Engineer: The target is a rhodanese-like domain-containing protein from Cyanophyceae: MSGINEGIEAAKQPARQATPAPAKFDTVSSASDLKSRLDWGEPALTIIDVRDRDAFNEERIMGAVSMPSEELVDRAPETLEPNRDIYVYGDSDELTSQAAMQLSDAGFKKVSALRGGLPAWKAIGGTTEGRVR

The starting nanobody, numbered sequentially rather than by an antibody scheme: QVQLQESGGGLVQAGGSLRLSCAASGSISSLNPMGWYRQAPGKEREFVAAINSNDFIIYADSVKGRFTISRDNAKNTVYLQMNSLKPEDTAVYYCAVWDRRLGRFAYWGQGTQVTVSS

Backbone model:
Amino acid sequence: MSGINEGIEAAKQPARQATPAPAKFDTVSSASDLKSRLDWGEPALTIIDVRDRDAFNEERIMGAVSMPSEELVDRAPETLEPNRDIYVYGDSDELTSQAAMQLSDAGFKKVSALRGGLPAWKAIGGTTEGRVR
Amino acid sequence: QVQLQESGGGLVQAGGSLRLSCAASGSISSLNPMGWYRQAPGKEREFVAAINSNDFIIYADSVKGRFTISRDNAKNTVYLQMNSLKPEDTAVYYCAVWDRRLGRFAYWGQGTQVTVSS
């Protein structure tokens, strides 16, 4: 029994060292970055949809919270935990980046603009919620 | 009242570099976020980059790795170093300053033309 255990222990360490380092949480993230983290079951993520409520109700990233950009400054401090990783998306990369800046300027340290928004999320097979037809 | 003064635009060949500057003056806090937008002929204005006083920086995907935004808080001045310029970077570049009460960029300069030839 002893020889097998030693080989198993050695194989675990070298295999992990050979893999590329995972992407870090950056101020801009891809849909793939977010989906990978959600697929691993990370519980400390917040997804903020800053589009109009009509767009949110029609279809959104699964688990997203509606916070339209005009309400973001007032509502985020009252509802969001400042030490969670926050992903934000809007109708365009411009609006998304503006929303990320709003959150950062309000004191949130871990904010990422989700590149390509809902369309990019759907393109990689991300799960959505919304009105069923 | 806020005044924004852009400089550093011009004509450059593809692969070249330019450095834009924008000085903000008037009744604006040096802690306000600053950024750059651009508008090419026939296109909507688009976000390029922004920086706040705590060095939170965002780039548009199209410029990440080629452009670097920085600021001098004492001078209320933001810079955009543009490297590896491409013809599709041709646009009027607008400096923008954040209004904290509105929670968005609300003050814009007159713009500076950047033209990248093939």

Analyst: Every structure and binding outcome here comes from prediction, not measurement.

Engineer: The binder's R104, in CDR3, only grazes the target's Q98. Is R104L predicted to strengthen or weaken binding?

Analyst: Predicted to weaken it, so R104 stays. The variant has no reliable pose, and such a marginal contact doesn't explain why.

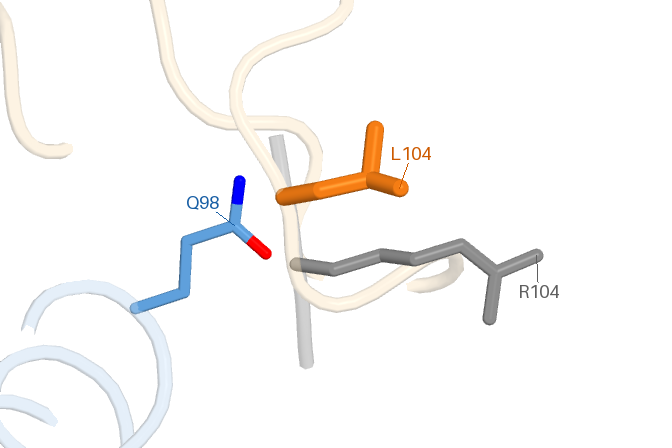
R104L near the target's Q98, with the old side chain gray, the new one orange and target residues blue. The close-ups each come from a single predicted structure, whose polar contacts are dashed; the text goes by what most predictions agree on, which may be fewer bonds.

Engineer: F56, in the binder's CDR2, rests against the target's T27, A100, M101, S104 and V111. Is binding impaired by F56Y?

Analyst: Yes, it's predicted to be impaired, and we keep F56. No dependable pose emerges. The added hydroxyl may be hard to accommodate in this largely nonpolar patch.

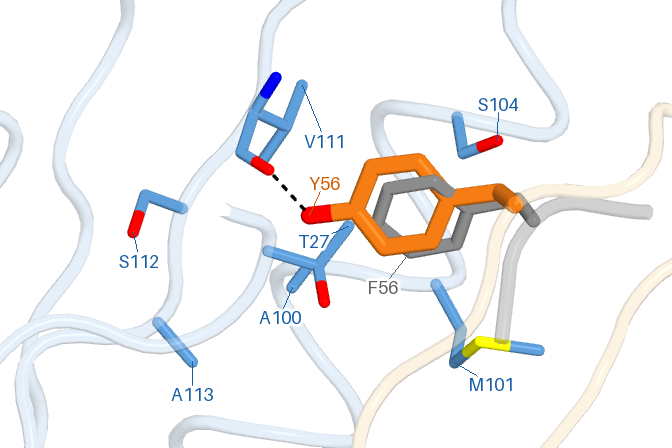
F56Y with the target's T27, A100, M101, S104 and V111.

Engineer: The binder's A50, also in CDR2, just brushes the target's M101. Suppose A50H were introduced. What would happen to binding?

Analyst: It's predicted to improve greatly, making this the baseline. H50 hydrogen-bonds to the target's S97, and the binder's I58 gains contact with the target's V28. Histidine probably spans a gap alanine leaves open, outweighing a new like-charge approach between the binder's D61 and the target's D93.

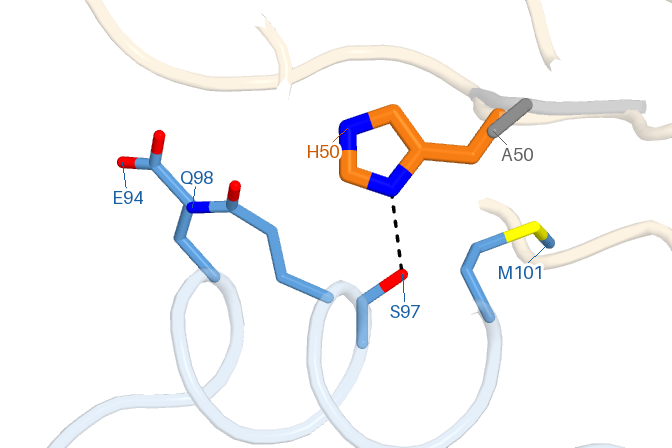
A50H with the target's E94, S97, Q98 and M101.

Engineer: The binder's I58, in CDR2, lies against the target's V28 and S97. Up, down or flat for I58E?

Analyst: Down, in the prediction, so I58 stays. Glutamate keeps both contacts and hydrogen-bonds to S97, but the binder's framework residues Y37 and F47 lose the target's E94. Another negative charge may be unwelcome near the target's acidic D93 and E94.

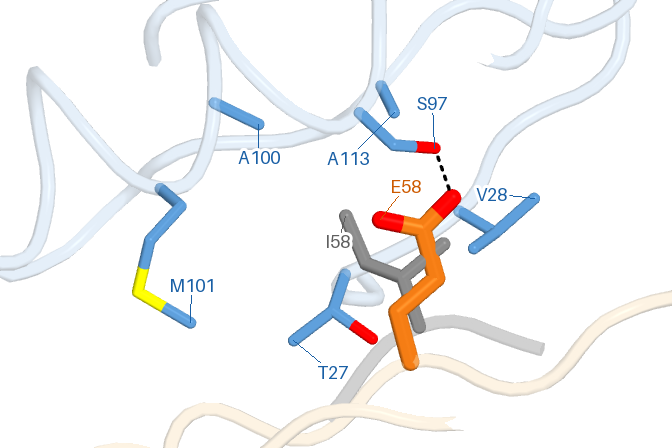
I58E with the target's V28, S97 and neighboring residues.

Engineer: Back to the binder's F56, on the target patch around A100 and M101. Will the target be bound less tightly after F56L?

Analyst: No, about equally tightly by prediction, and the baseline stands. Leucine holds the target's T27, A100 and M101 but not S104 or V111. Elsewhere, the binder's I57 loses a backbone hydrogen bond to T27 and its D61 a salt bridge to the target's R115, while new contacts form with the target's A113 and D93. These changes may roughly cancel.

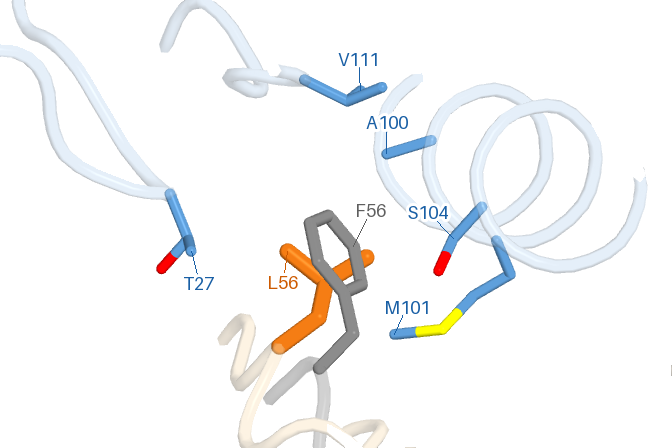
F56L with the target's T27, A100, M101, S104 and V111.

Engineer: The binder's F105, in CDR3, leans on the target's Q98. Does F105I make it bind better?

Analyst: No, it's predicted to bind worse, so F105 remains. Isoleucine makes no lasting target contact. Despite new hydrogen bonds from CDR2, the binder's H50 loses its bond to the target's S97, and F47 comes away too. The aromatic ring probably helps seat the wider interface.

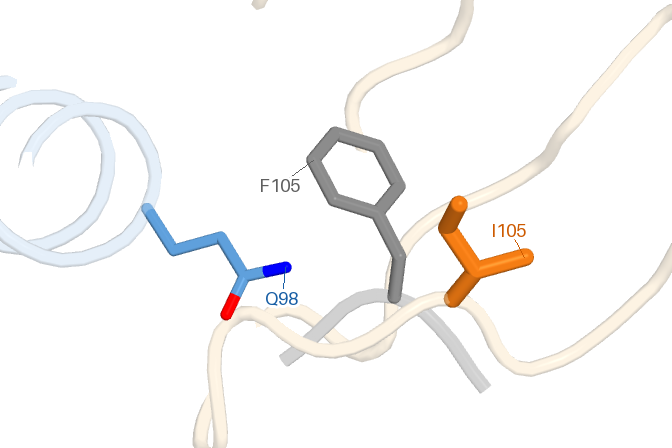
F105I beside the target's Q98.

Engineer: W98, in the binder's CDR3, covers the target's Q98, M101 and Q102. Is W98K expected to strengthen or weaken binding?

Analyst: Expected to weaken it sharply, and we keep W98. Lysine hardly reaches Q102, and the binder's F47 loses the target's E94 and S97. A thin, charged chain apparently can't replace a broad ring lying across this helix.

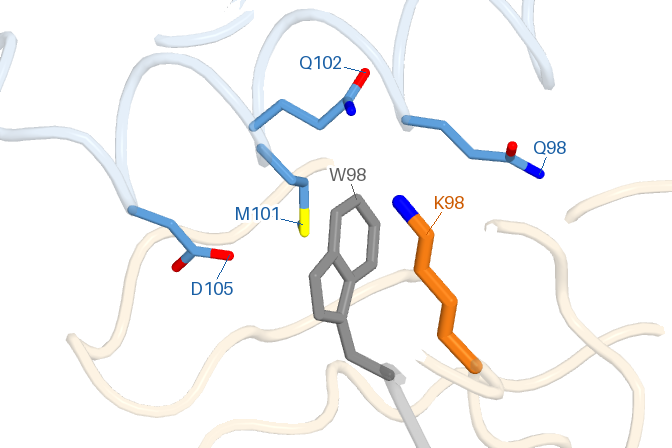
W98K with the target's Q98, M101, Q102 and D105.

Engineer: The binder's F56 still spans the target's T27, A100, M101, S104 and V111. Is binding impaired by F56I?

Analyst: Yes, the prediction has it impaired, so the mutation is dropped. Isoleucine touches only M101 and S104. Since leucine is tolerated, shape seems to matter: branching next to the backbone may limit its reach.

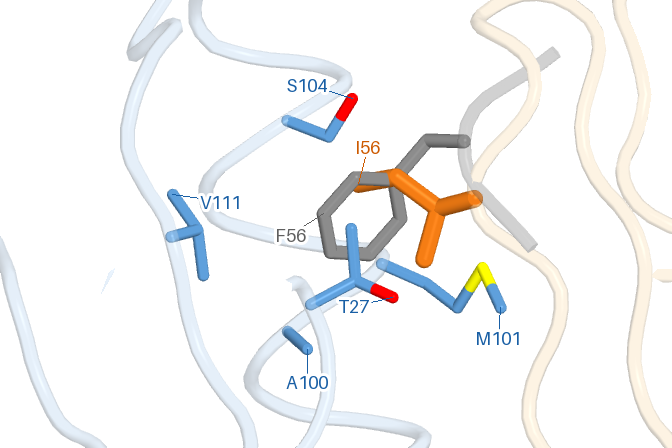
F56I with the target's T27, A100, M101, S104 and V111.

Engineer: The binder's N52, in CDR2, touches the target's M101 and hydrogen-bonds to its S104. What would happen with N52G?

Analyst: Predicted binding improves, and this becomes the baseline. Glycine makes no steady contact, but the pose shifts. The binder's H50 now also presses on the target's S97, while its F56 trades the target's A100, S104 and V111 for V28, S97 and A113. Removing the side chain may let the loop settle more favorably.

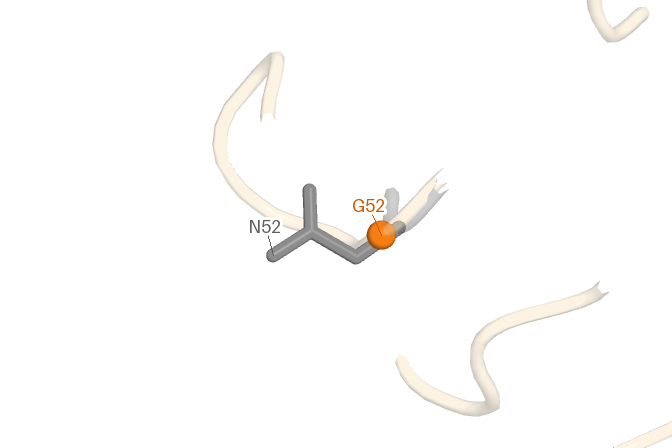
N52G, with the old binder laid onto the new pose and no target residue close enough to draw.

Engineer: So the binder's F56 now meets the target's T27, V28, S97, M101 and A113. Up, down or flat for F56Y here?

Analyst: Predicted down, so F56 stays. Tyrosine gains a hydrogen bond to S97 but loses M101. That bond may not repay the cost of burying a hydroxyl, and tyrosine fares worse on both baselines.

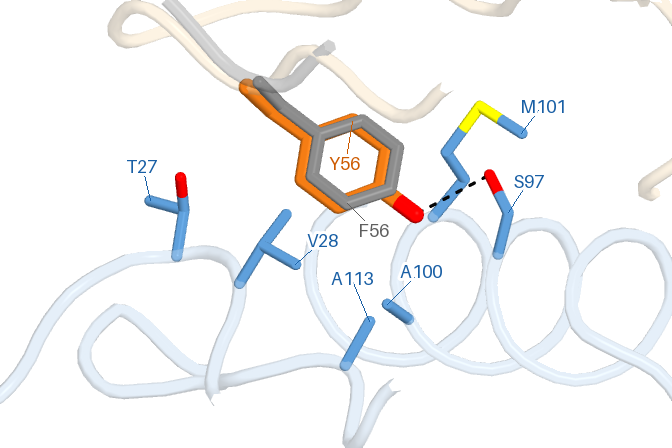
F56Y with the target's T27, V28, S97, A100, M101 and A113.

Engineer: The binder's H50 sits against the target's S97 and M101, hydrogen-bonding to the serine. Will the target be bound less tightly after reverting with H50A?

Analyst: Yes, far less tightly in the prediction, with no trustworthy pose. We keep H50. The reversal supports reading histidine as an anchor that is still needed alongside G52.

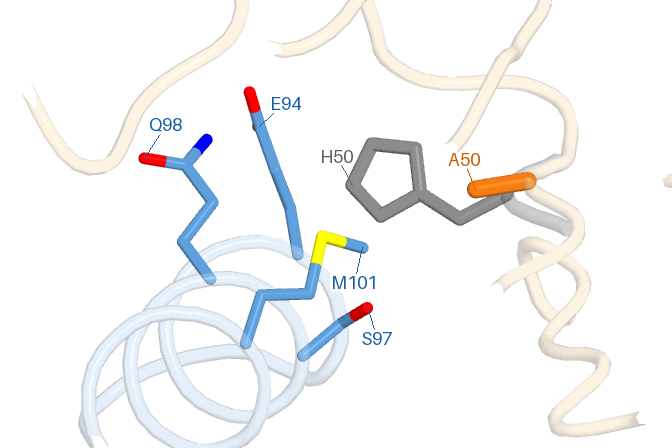
H50A laid onto the earlier design's pose, with the target's E94, S97, Q98 and M101.

Engineer: In this baseline, the binder's F105 rests on the target's M101. Does F105S improve binding?

Analyst: No, it's predicted to be much worse, and F105 stays. No convincing pose is found. Small, polar serine presumably removes nonpolar support, consistent with isoleucine also falling short of the ring.

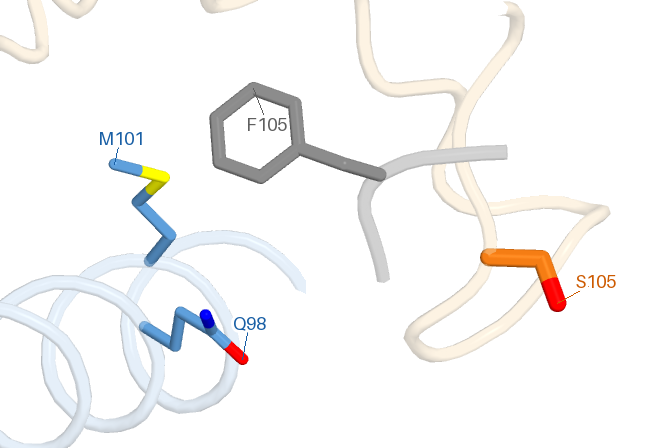
F105S laid onto the earlier design's pose, with the target's Q98 and M101.

Engineer: The binder's D55, in CDR2, only skims the target's T27. Is D55G predicted to strengthen or weaken binding?

Analyst: Neither; predicted binding stays about the same, and D55 is retained. Glycine has no persistent target contact, which suggests this peripheral side chain contributes little.

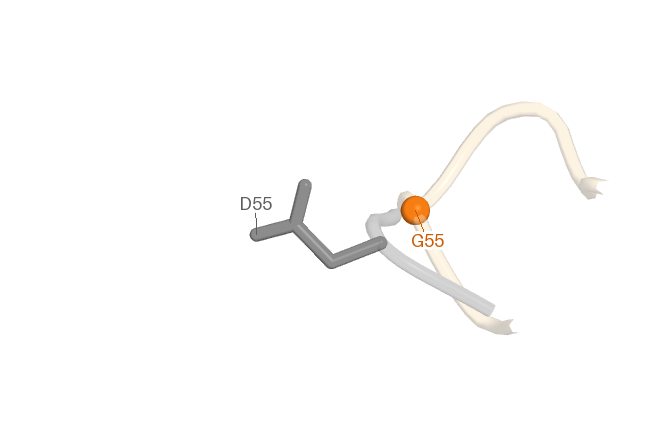
D55G, with no target residue close enough to draw.

Engineer: The binder's G103, in CDR3, makes a backbone hydrogen bond to the target's Q102. Is binding impaired by G103T?

Analyst: Yes, severely in the prediction, so glycine stays. Threonine keeps that bond and adds a side-chain bond to Q102, and the binder's F56 and I58 gain contacts, so the contacts don't explain the drop. Perhaps the loop needs a backbone shape that glycine adopts more easily.

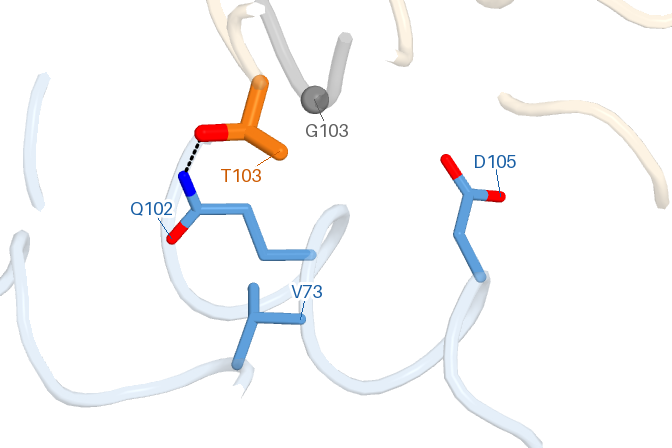
G103T with the target's V73, Q102 and D105.

Engineer: The binder's F56 remains against the target's T27, V28, S97, M101 and A113. Suppose we introduce F56R. What happens?

Analyst: Binding is predicted to improve, and the variant becomes the baseline. Arginine lies along the target's T27, V28 and A100 and hydrogen-bonds to the backbone of its T27 and V111. The binder's I58 gains the target's V28 and S97. Arginine's flexible stem probably preserves the packing while its tip reaches backbone carbonyls, a combination tyrosine's rigid ring doesn't achieve.

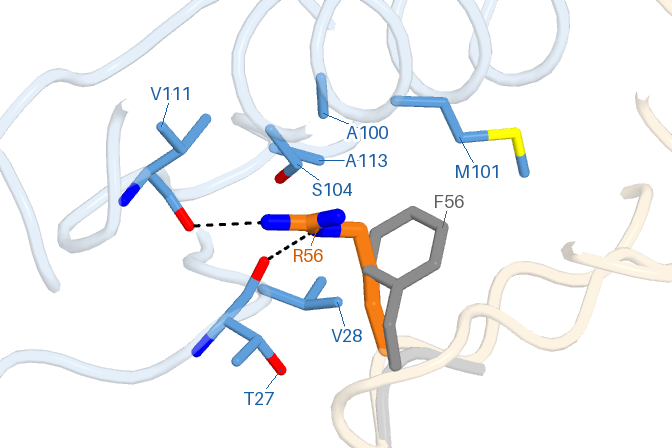
F56R with the target's T27, V28, A100, V111 and neighboring residues.

Engineer: Which design is best overall?

Analyst: The one carrying A50H, N52G and F56R, which has a confidently modelled interface and is predicted to bind far better than the start: QVQLQESGGGLVQAGGSLRLSCAASGSISSLNPMGWYRQAPGKEREFVAHIGSNDRIIYADSVKGRFTISRDNAKNTVYLQMNSLKPEDTAVYYCAVWDRRLGRFAYWGQGTQVTVSS

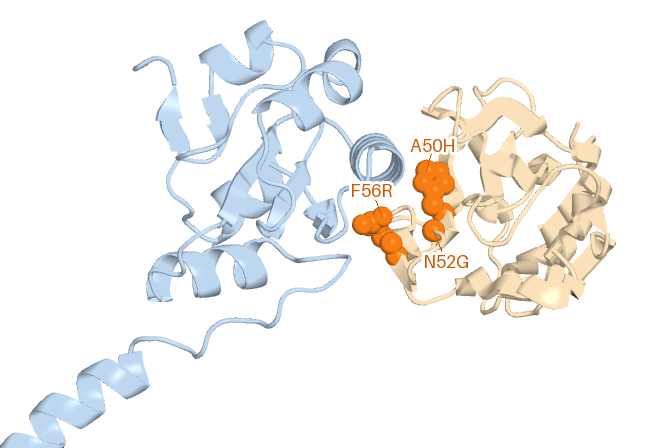
The final complex, target pale blue and binder pale orange, with side chains that differ from the start as orange spheres.

Engineer: What does this target want from a binder?

Analyst: The predictions favor covering its helix from E94 to D105. That means histidine at binder position 50 to bond with the target's S97, and aromatic W98 and F105 over the target's M101. At the ends, the binder's Y37 and F47 meet E94, and its R100 forms a salt bridge with D105, though those residues go unmutated.

Beside the helix, they favor arginine at binder position 56 to reach the target's backbone, and nonpolar I58 against the target's V28. Glycine is preferred at binder positions 52 and 103, and arginine over leucine at 104.

They disfavor tyrosine or isoleucine at 56, glutamate at 58, and giving up the rings at 50, 98 or 105. An extra hydrogen bond isn't enough by itself: I58E, G103T and F56Y on the shifted pose each add one, yet all are predicted to bind worse.